# Substitutions in a minibinder against phosphoserine aminotransferase

The target is a gammaproteobacterial phosphoserine aminotransferase, an enzyme of serine biosynthesis, and the sequence used may represent a single domain.

Target: MKALGGVDAIEKINKTKAALLYKAIDDNPFYYNNVALENRSSMNVPFWLTNEALNSEFLSAAQDQGLMALKGHRIVGGMRASIYNAMPLEGVEALVRFMNEFAQQHA

Starting binder, 88 residues: SAKAIVYFVNKFEYSVERAVERDELTEEDIEEKVAAFREELYRVIMETDLTPEEKSIALEEFYEDLEEFKNNMMFFARLRAEERAAAQ

This is the structural model for those sequences.
Amino acid sequence: MKALGGVDAIEKINKTKAALLYKAIDDNPFYYNNVALENRSSMNVPFWLTNEALNSEFLSAAQDQGLMALKGHRIVGGMRASIYNAMPLEGVEALVRFMNEFAQQHA
Amino acid sequence: SAKAIVYFVNKFEYSVERAVERDELTEEDIEEKVAAFREELYRVIMETDLTPEEKSIALEEFYEDLEEFKNNMMFFARLRAEERAAAQ
């Protein structure tokens, strides 16, 4: 059965989610990810706040909006979004909106 | 630095993702590539100046990520194999 256009359609949705999040990171000086553009994973998206003093506030504010599990690995710090299969497109859109609003509030 | 480990893993993941998208890897191929990379990642982490406890934590966290990544890639490889079989 060819429901939803098969595996290519699933991959296209995952690429769309990744593109939205990486654009939100790249277009905003409050955030960064130094991985070469052509080597970025579609599944696990690391990013860092340029002002690390805001990390705890970022995580707390995100959690208040239902955006969970963004804390990066303990030895690395920063943030990590797992957007593959587990997060619908609407969830990535909410995360991007939050990131833009958070950056504006601390501009 | 610890961020370098993240970048090292991301580069590997990207290469596998592209190969799976191009229908170039079987589930067995993915298993082998991830197993080989786990060995390489071990050496990279052990060569850092992290403390022994930090190295243990890093191995646990990144190995968990790699297992999840492997399962996702094998899922897509299986779907592509099923589509090829149906097209024949």

The site spans helices, strands and loops. Binder helix 1 follows the target stretch from N34 to W48, while helix 3 runs from the target's H73–V76 loop past M43 and Y84 to the helix bearing V7, D8 and E11. Below, residues belong to the binder unless assigned to the target.

All structures and outcomes are computed by structure prediction, and none is measured. Each design modifies, and is compared with, the reference: the best sequence so far, initially the starting binder.

## A58P and R80P

In helix 3, A58 packs against target I75, while R80 touches target V7 and forms salt bridges with target D8 and E11. The two prolines appear to compromise predicted binding. P58 still meets target I75, but P80 has no stable contact, and E54, I57 and F62 lose packing on the target loop. Lost charge pairing and proline's tendency to distort helices are both plausible causes.

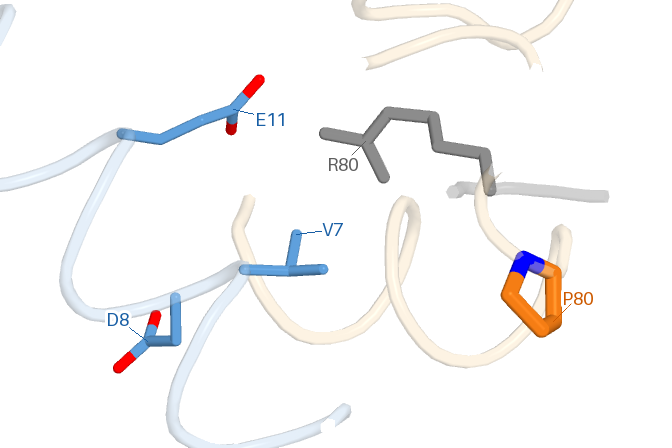
R80P near target V7, D8 and E11, with the old side chain gray, the new one orange and target residues blue. Each close-up shows one of several predicted models, with close polar atoms joined by dashes; the discussion ignores those that don't recur across predictions.

## I57V and E83F

I57 rests on target R74 and I75, and E83, near the end of helix 3, packs against target V7 and hydrogen-bonds to its backbone. The binder bearing both substitutions is predicted to engage the target about as tightly as the reference. V57 keeps the same partners and F83 moves to target A3 and L4, suggesting that the hydrogen bond is replaceable. The reference stands.

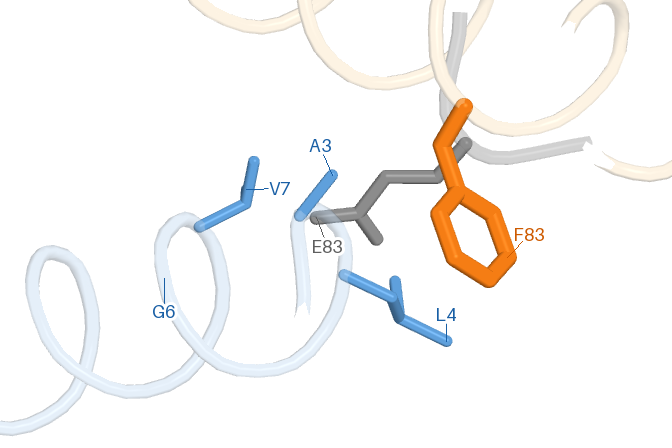
E83F with target A3, L4, G6 and V7.

## D23S and E83A

D23 lies in a loop without steady target contact, whereas E83 engages target V7. For predicted binding, these substitutions are neutral, and neither is kept. S23 remains off the interface and A83 only grazes target V7, again implying little need for the glutamate.

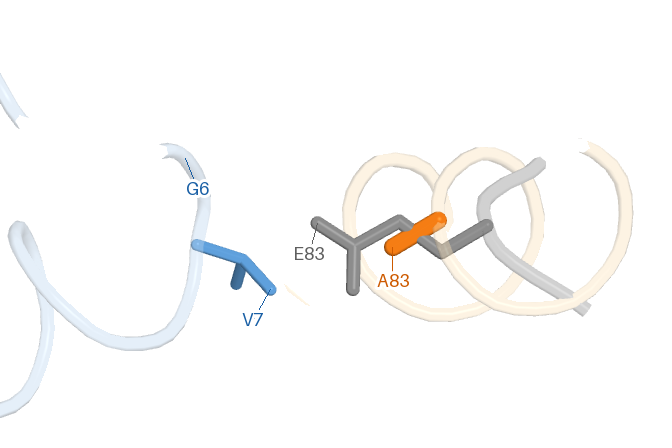
E83A beside target G6 and V7.

## R18K, N72R and F76L

R18 in helix 1 has no stable partner. In helix 3, N72 touches target M43 and Y84, and F76 covers target V7, I10, E11 and Y84. The predicted binding outlook is neutral, so the reference is unchanged. K18 stays free, R72 keeps both partners, and L76 retains only target Y84. The contacts do not explain why this reduced packing is tolerated.

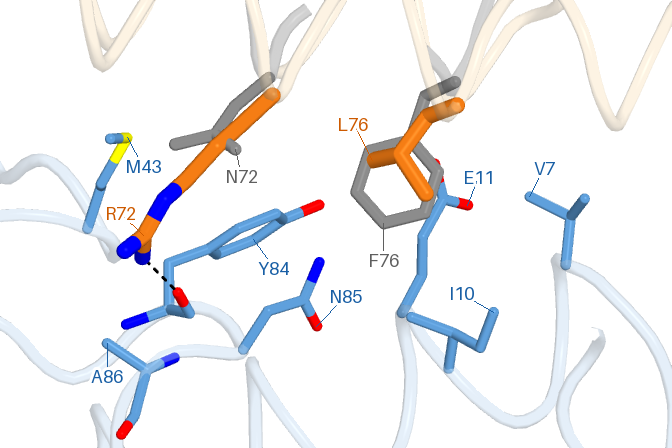
F76L and N72R with target V7, I10, E11, M43 and Y84.

## E21K, E61L and N72L

E21 in helix 1 pairs with target K15 but also lies against the like-charged target E11. E61 in helix 3 touches target H73 and binds target R74 through a salt bridge and a backbone hydrogen bond, while N72 meets target M43 and Y84. The variant is predicted to be a worse binder than the reference. No reliable pose emerges, so its contacts are unknown. Removing two acidic partners of basic target residues may contribute.

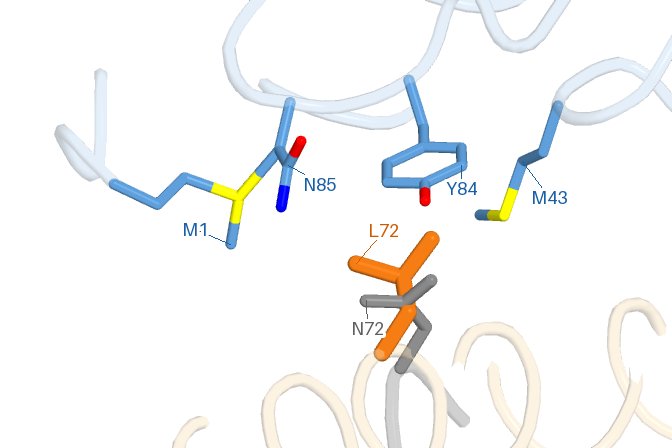
N72L near target M43, Y84 and N85.

## A2G and V6T

Early in helix 1, A2 contacts target I75 and V76, and V6 contacts target P46 and V76. The substitutions appear neutral for predicted binding and are not retained. G2 scarcely reaches its partners and T6 keeps only target P46, so this edge seems to tolerate lighter nonpolar packing.

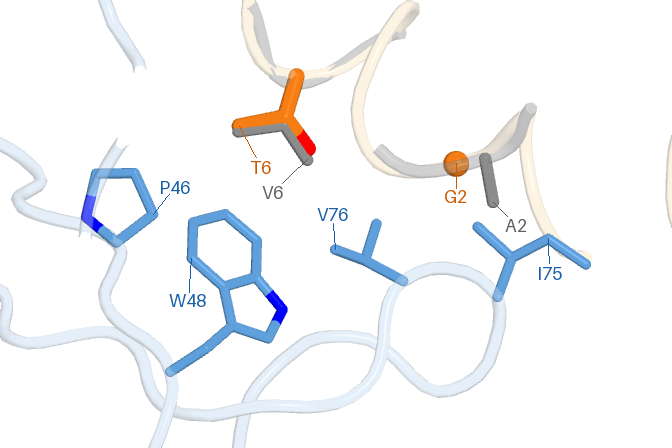
V6T and A2G with target P46, W48, I75 and V76.

## N72H and E83A

N72 lies against target M43 and Y84, and E83 against target V7. The binder bearing this pair is predicted to engage the target more tightly and becomes the reference. H72 packs on target Y84, A83 settles against target A3 and L4, and E60 gains a salt bridge to target R74. An imidazole may suit the neighboring tyrosine ring, and a methyl group the nonpolar patch. E83A was neutral alongside D23S, but neither substitution is tested alone.

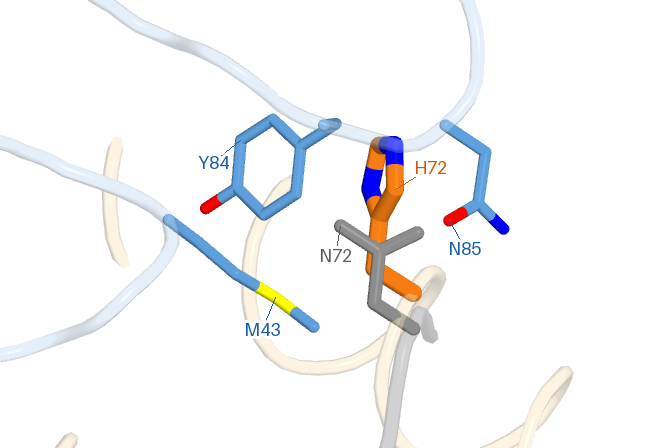
N72H with target M43, Y84 and N85.

## E17K and E21Y

In helix 1, E17 hydrogen-bonds to target S41 and S42, and E21 sits between target E11 and K15. For predicted binding, the pair is neutral and is not carried forward. The pose shifts: K17 pairs with target E11 and bonds to target S42, while Y21 packs on target V7, D8 and E11 and bonds to that aspartate. Contacts lost by A2, K3 and V6 may offset these gains.

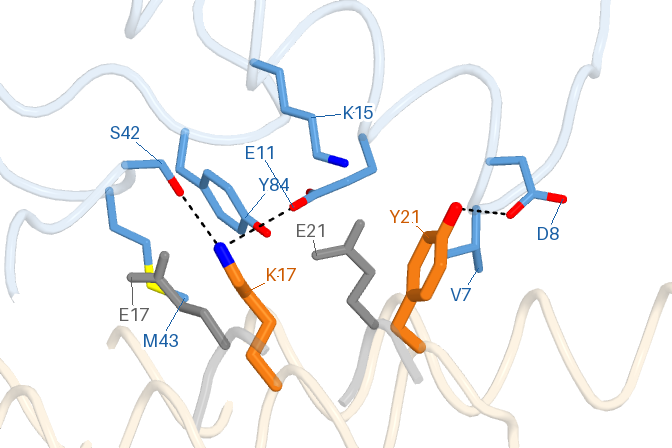
E17K and E21Y with target V7, D8, E11, K15 and S42.

## K3M, K11H and E60Q

In helix 1, K3 hydrogen-bonds to target Y32 and touches target W48, while K11 contacts target N39. E60 in helix 3 pairs with target R74. The predicted binding outlook is negative. H11 adds a hydrogen bond to target N39, but M3 keeps only target W48, Q60 disengages, and D65 stops packing on target H73. The polar losses may together outweigh the gain.

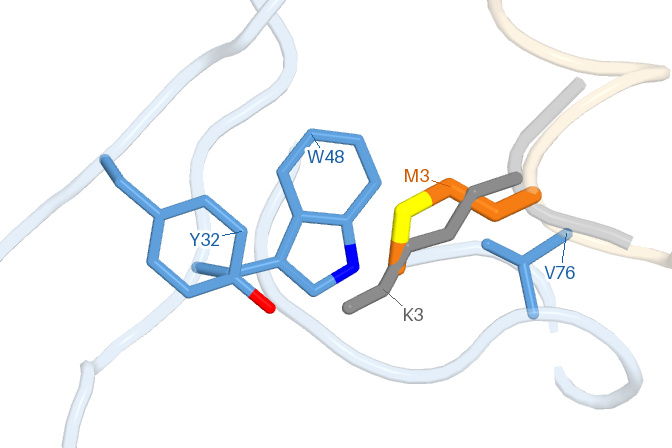
K3M near target Y32, W48 and V76.

## Y7E, N10Q and Y42S

In helix 1, Y7 packs on target N34, V35 and W48, and N10 bonds to the backbone of target S41. Y42 in helix 2 has no steady target contact. The variant is predicted to be a better binder and becomes the reference.

E7 still touches target V35 and now hydrogen-bonds to target N39 and the backbone of target A36. The longer Q10 bonds to the backbone at both target S41 and N44 and packs on target V35 and P46. S42 stays off the interface, and E60 loses its salt bridge. Better pairing with exposed backbone groups is a plausible explanation, although the substitutions are not separated.

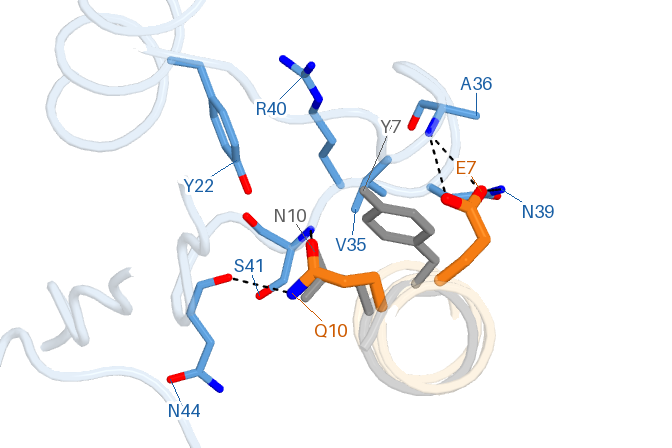
N10Q and Y7E with target V35, A36, N39, S41 and N44.

## K11E, E61D and D65Y

K11 touches target N39, and E61 contacts target H73 and R74. D65, midway along helix 3, hydrogen-bonds to target H73 and pairs with target R80. These substitutions appear to compromise predicted binding severely. E11 bonds to target N39, D61 keeps only target H73, and Y65 lies against target N44, H73 and R80 without the salt bridge. E7 loses its hydrogen bonds, perhaps because the added acid competes for target N39 or the tyrosine displaces the binder.

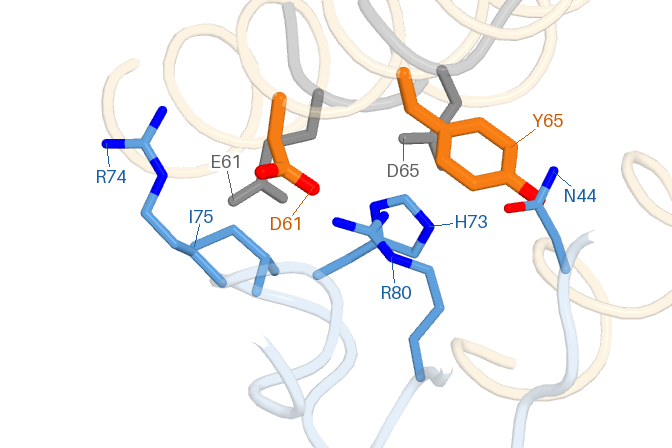
D65Y and E61D with target N44, H73, R74 and R80.

## A2V, H72K and F76L

A2 contacts target I75 and V76, H72 engages target Y84, and F76 spans target V7, I10, E11, M43 and Y84. The binder bearing these substitutions is predicted to engage the target less tightly than the reference. V2 keeps its partners and K72 contacts target M43 and Y84, but L76 loses target I10 and M43, and M73 also leaves that methionine. Thinner packing may contribute, though F76L was tolerated in an earlier combination.

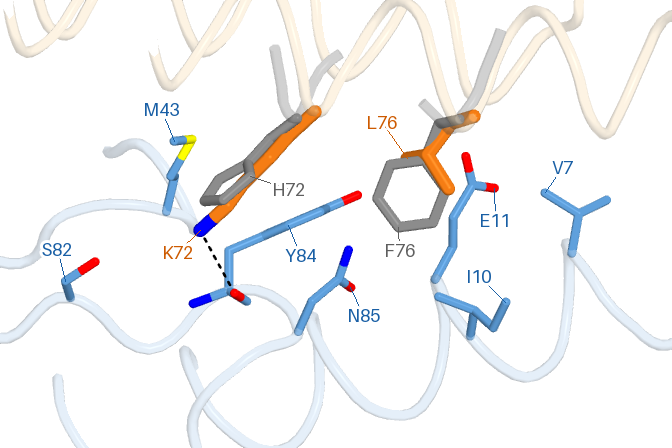
F76L and H72K with target V7, I10, E11, M43 and Y84.

## E21Q and L79D

E21 forms a salt bridge with target K15, and L79 in helix 3 packs on target V7. For predicted binding, the pair is strongly detrimental. Q21 touches only target E11, while D79 places a charge against the valine, near acidic target D8 and E11. Because the salt bridge was expendable in the E17K/E21Y design, this mismatch is a reasonable but unproven explanation.

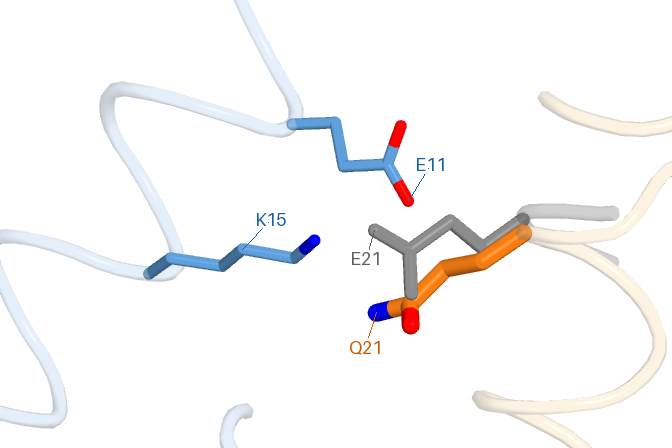
E21Q beside target E11 and K15.

## Q10I, E54M and E68W

Q10 bonds to the target backbone at S41 and N44. In helix 3, E54 touches target I75, and E68 grazes target R80 and S82. The predicted binding outlook is strongly negative. M54 keeps its partner and W68 packs on target M43 and S82. I10 touches target V35 and N44 but has no side-chain hydrogen-bonding groups, and E7 and E13 lose their hydrogen bonds too. Disruption of this polar network may account for the decline.

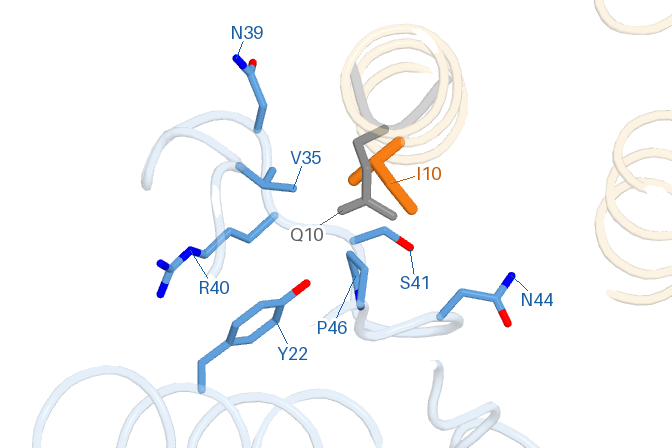
Q10I with target V35, S41, N44 and P46.

## E7R, E61D and D65I

E7 bonds to target A36 and N39, E61 contacts target H73 and R74, and D65 engages target H73 and R80. The variant is predicted to be about as good a binder as the reference, which stands. R7 packs on target N34 and V35, I65 packs on target H73 and R80, and both D61 and E60 form salt bridges with target R74. These may compensate for the lost polar bonds, so neither E7 nor D65 appears indispensable.

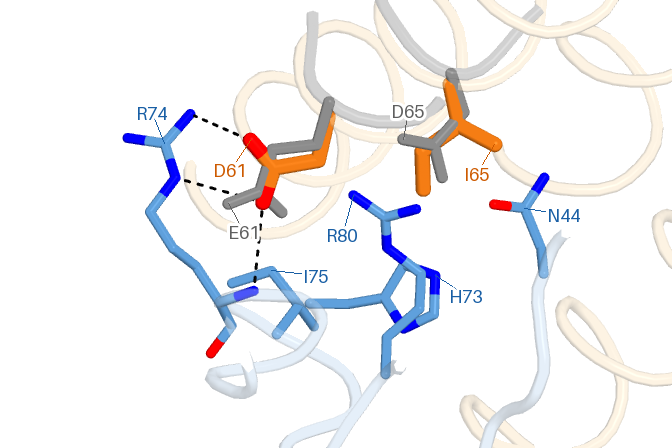
E61D and D65I with target H73, R74 and R80.

## V6W, F75L and A83Y

V6 touches target V76. In helix 3, F75 brushes target Y84 and N85, and A83 contacts target A3 and L4. The substitutions appear to compromise predicted binding severely. W6 reaches target N44, P46, W48, H73, V76 and R80, L75 meets target M1, and Y83 keeps target L4. However, Q10, E13 and E17 each lose a contact, suggesting that the bulky indole may unseat helix 1.

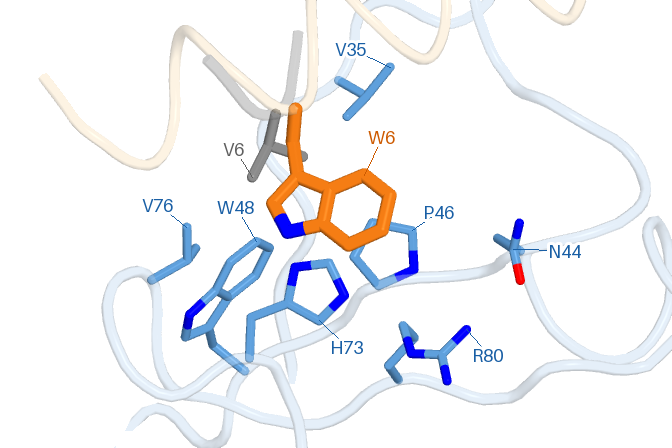
V6W among target N44, P46, W48, H73, V76 and R80.

## E13M and Y14H

In helix 1, E13 hydrogen-bonds to target N44, and Y14 packs along target E38, N39 and R40. The binder bearing this pair is predicted to engage the target far more tightly and becomes the reference.

M13 packs on target S41 and N44. H14 preserves the tyrosine's packing and adds hydrogen bonds to the backbone of target E38 and R40. D65 now bonds to target N44, while K3 loses its bond to target Y32. The compact imidazole may fit the backbone better, and methionine may free the asparagine for D65, but their separate contributions are unknown.

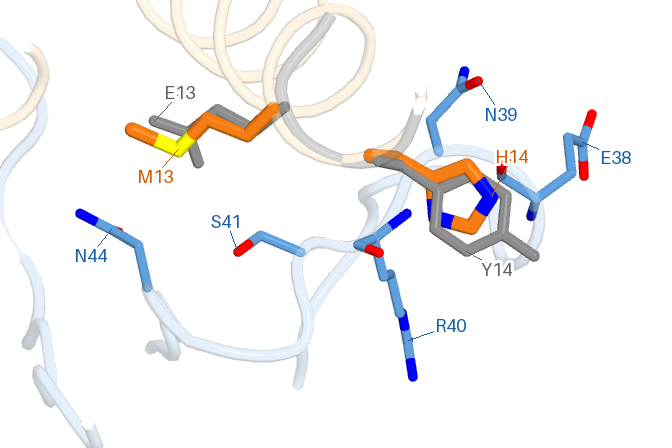
Y14H and E13M with target E38, N39, R40, S41 and N44.

## E68V, H72R and A83L

E68 touches target Y84, H72 packs on target M43, Y84 and N85, and A83 meets target L4. For predicted binding, these substitutions are detrimental. L83 extends to target A3 and V7, but V68 disengages, R72 loses target N85, and M13 and D65 lose some packing. Gains at the helix end apparently fail to offset a looser center.

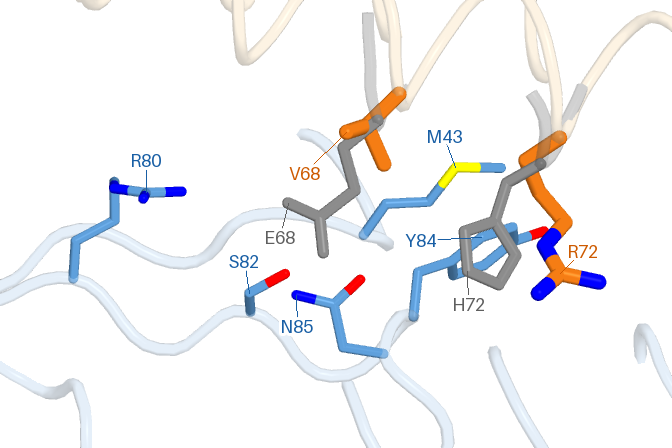
H72R and E68V with target M43, Y84 and N85.

## Final design

The best design overall carries Y7E, N10Q, E13M, Y14H, Y42S, N72H and E83A. Its interface is modelled with confidence, and its predicted binding is far better than that of the starting binder.

Final sequence: SAKAIVEFVQKFMHSVERAVERDELTEEDIEEKVAAFREELSRVIMETDLTPEEKSIALEEFYEDLEEFKNHMMFFARLRAEARAAAQ

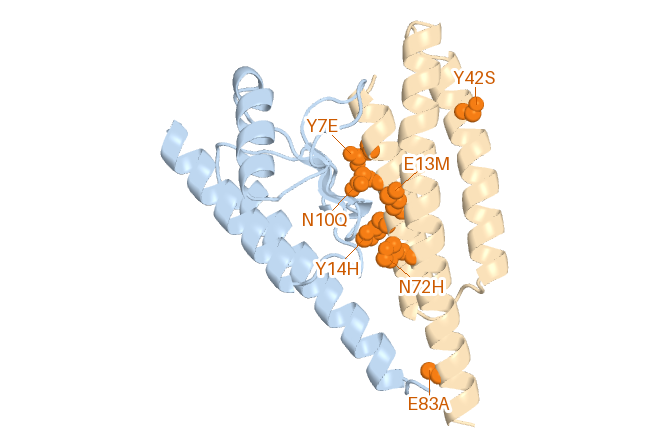
The final complex, with the target pale blue, the binder pale orange and side chains that differ from the start as orange spheres.

## What the target favors

Along helix 1, the predictions favor side chains that hydrogen-bond to the target backbone between A36 and N44, particularly glutamine at position 10 and histidine at 14, accompanied by methionine at 13. Glutamate at 7 joins this network but can be replaced when other contacts compensate.

Along helix 3, they favor an acid at 61 near target R74, aspartate at 65 for target N44, H73 and R80, and histidine at 72 against target Y84. A58 and F62 provide nonpolar packing on the target's H73–V76 loop, F76 and L79 cover target V7, and R80 complements target D8 and E11. Position 83 tolerates varied side chains.

The predictions disfavor designs with helical prolines, an acid at 79, a nonpolar residue at 10, or large aromatics at 6, 65 or 68, although each was tested only in combination. Added packing seems to offer little when it disturbs the hydrogen bonds along helix 1.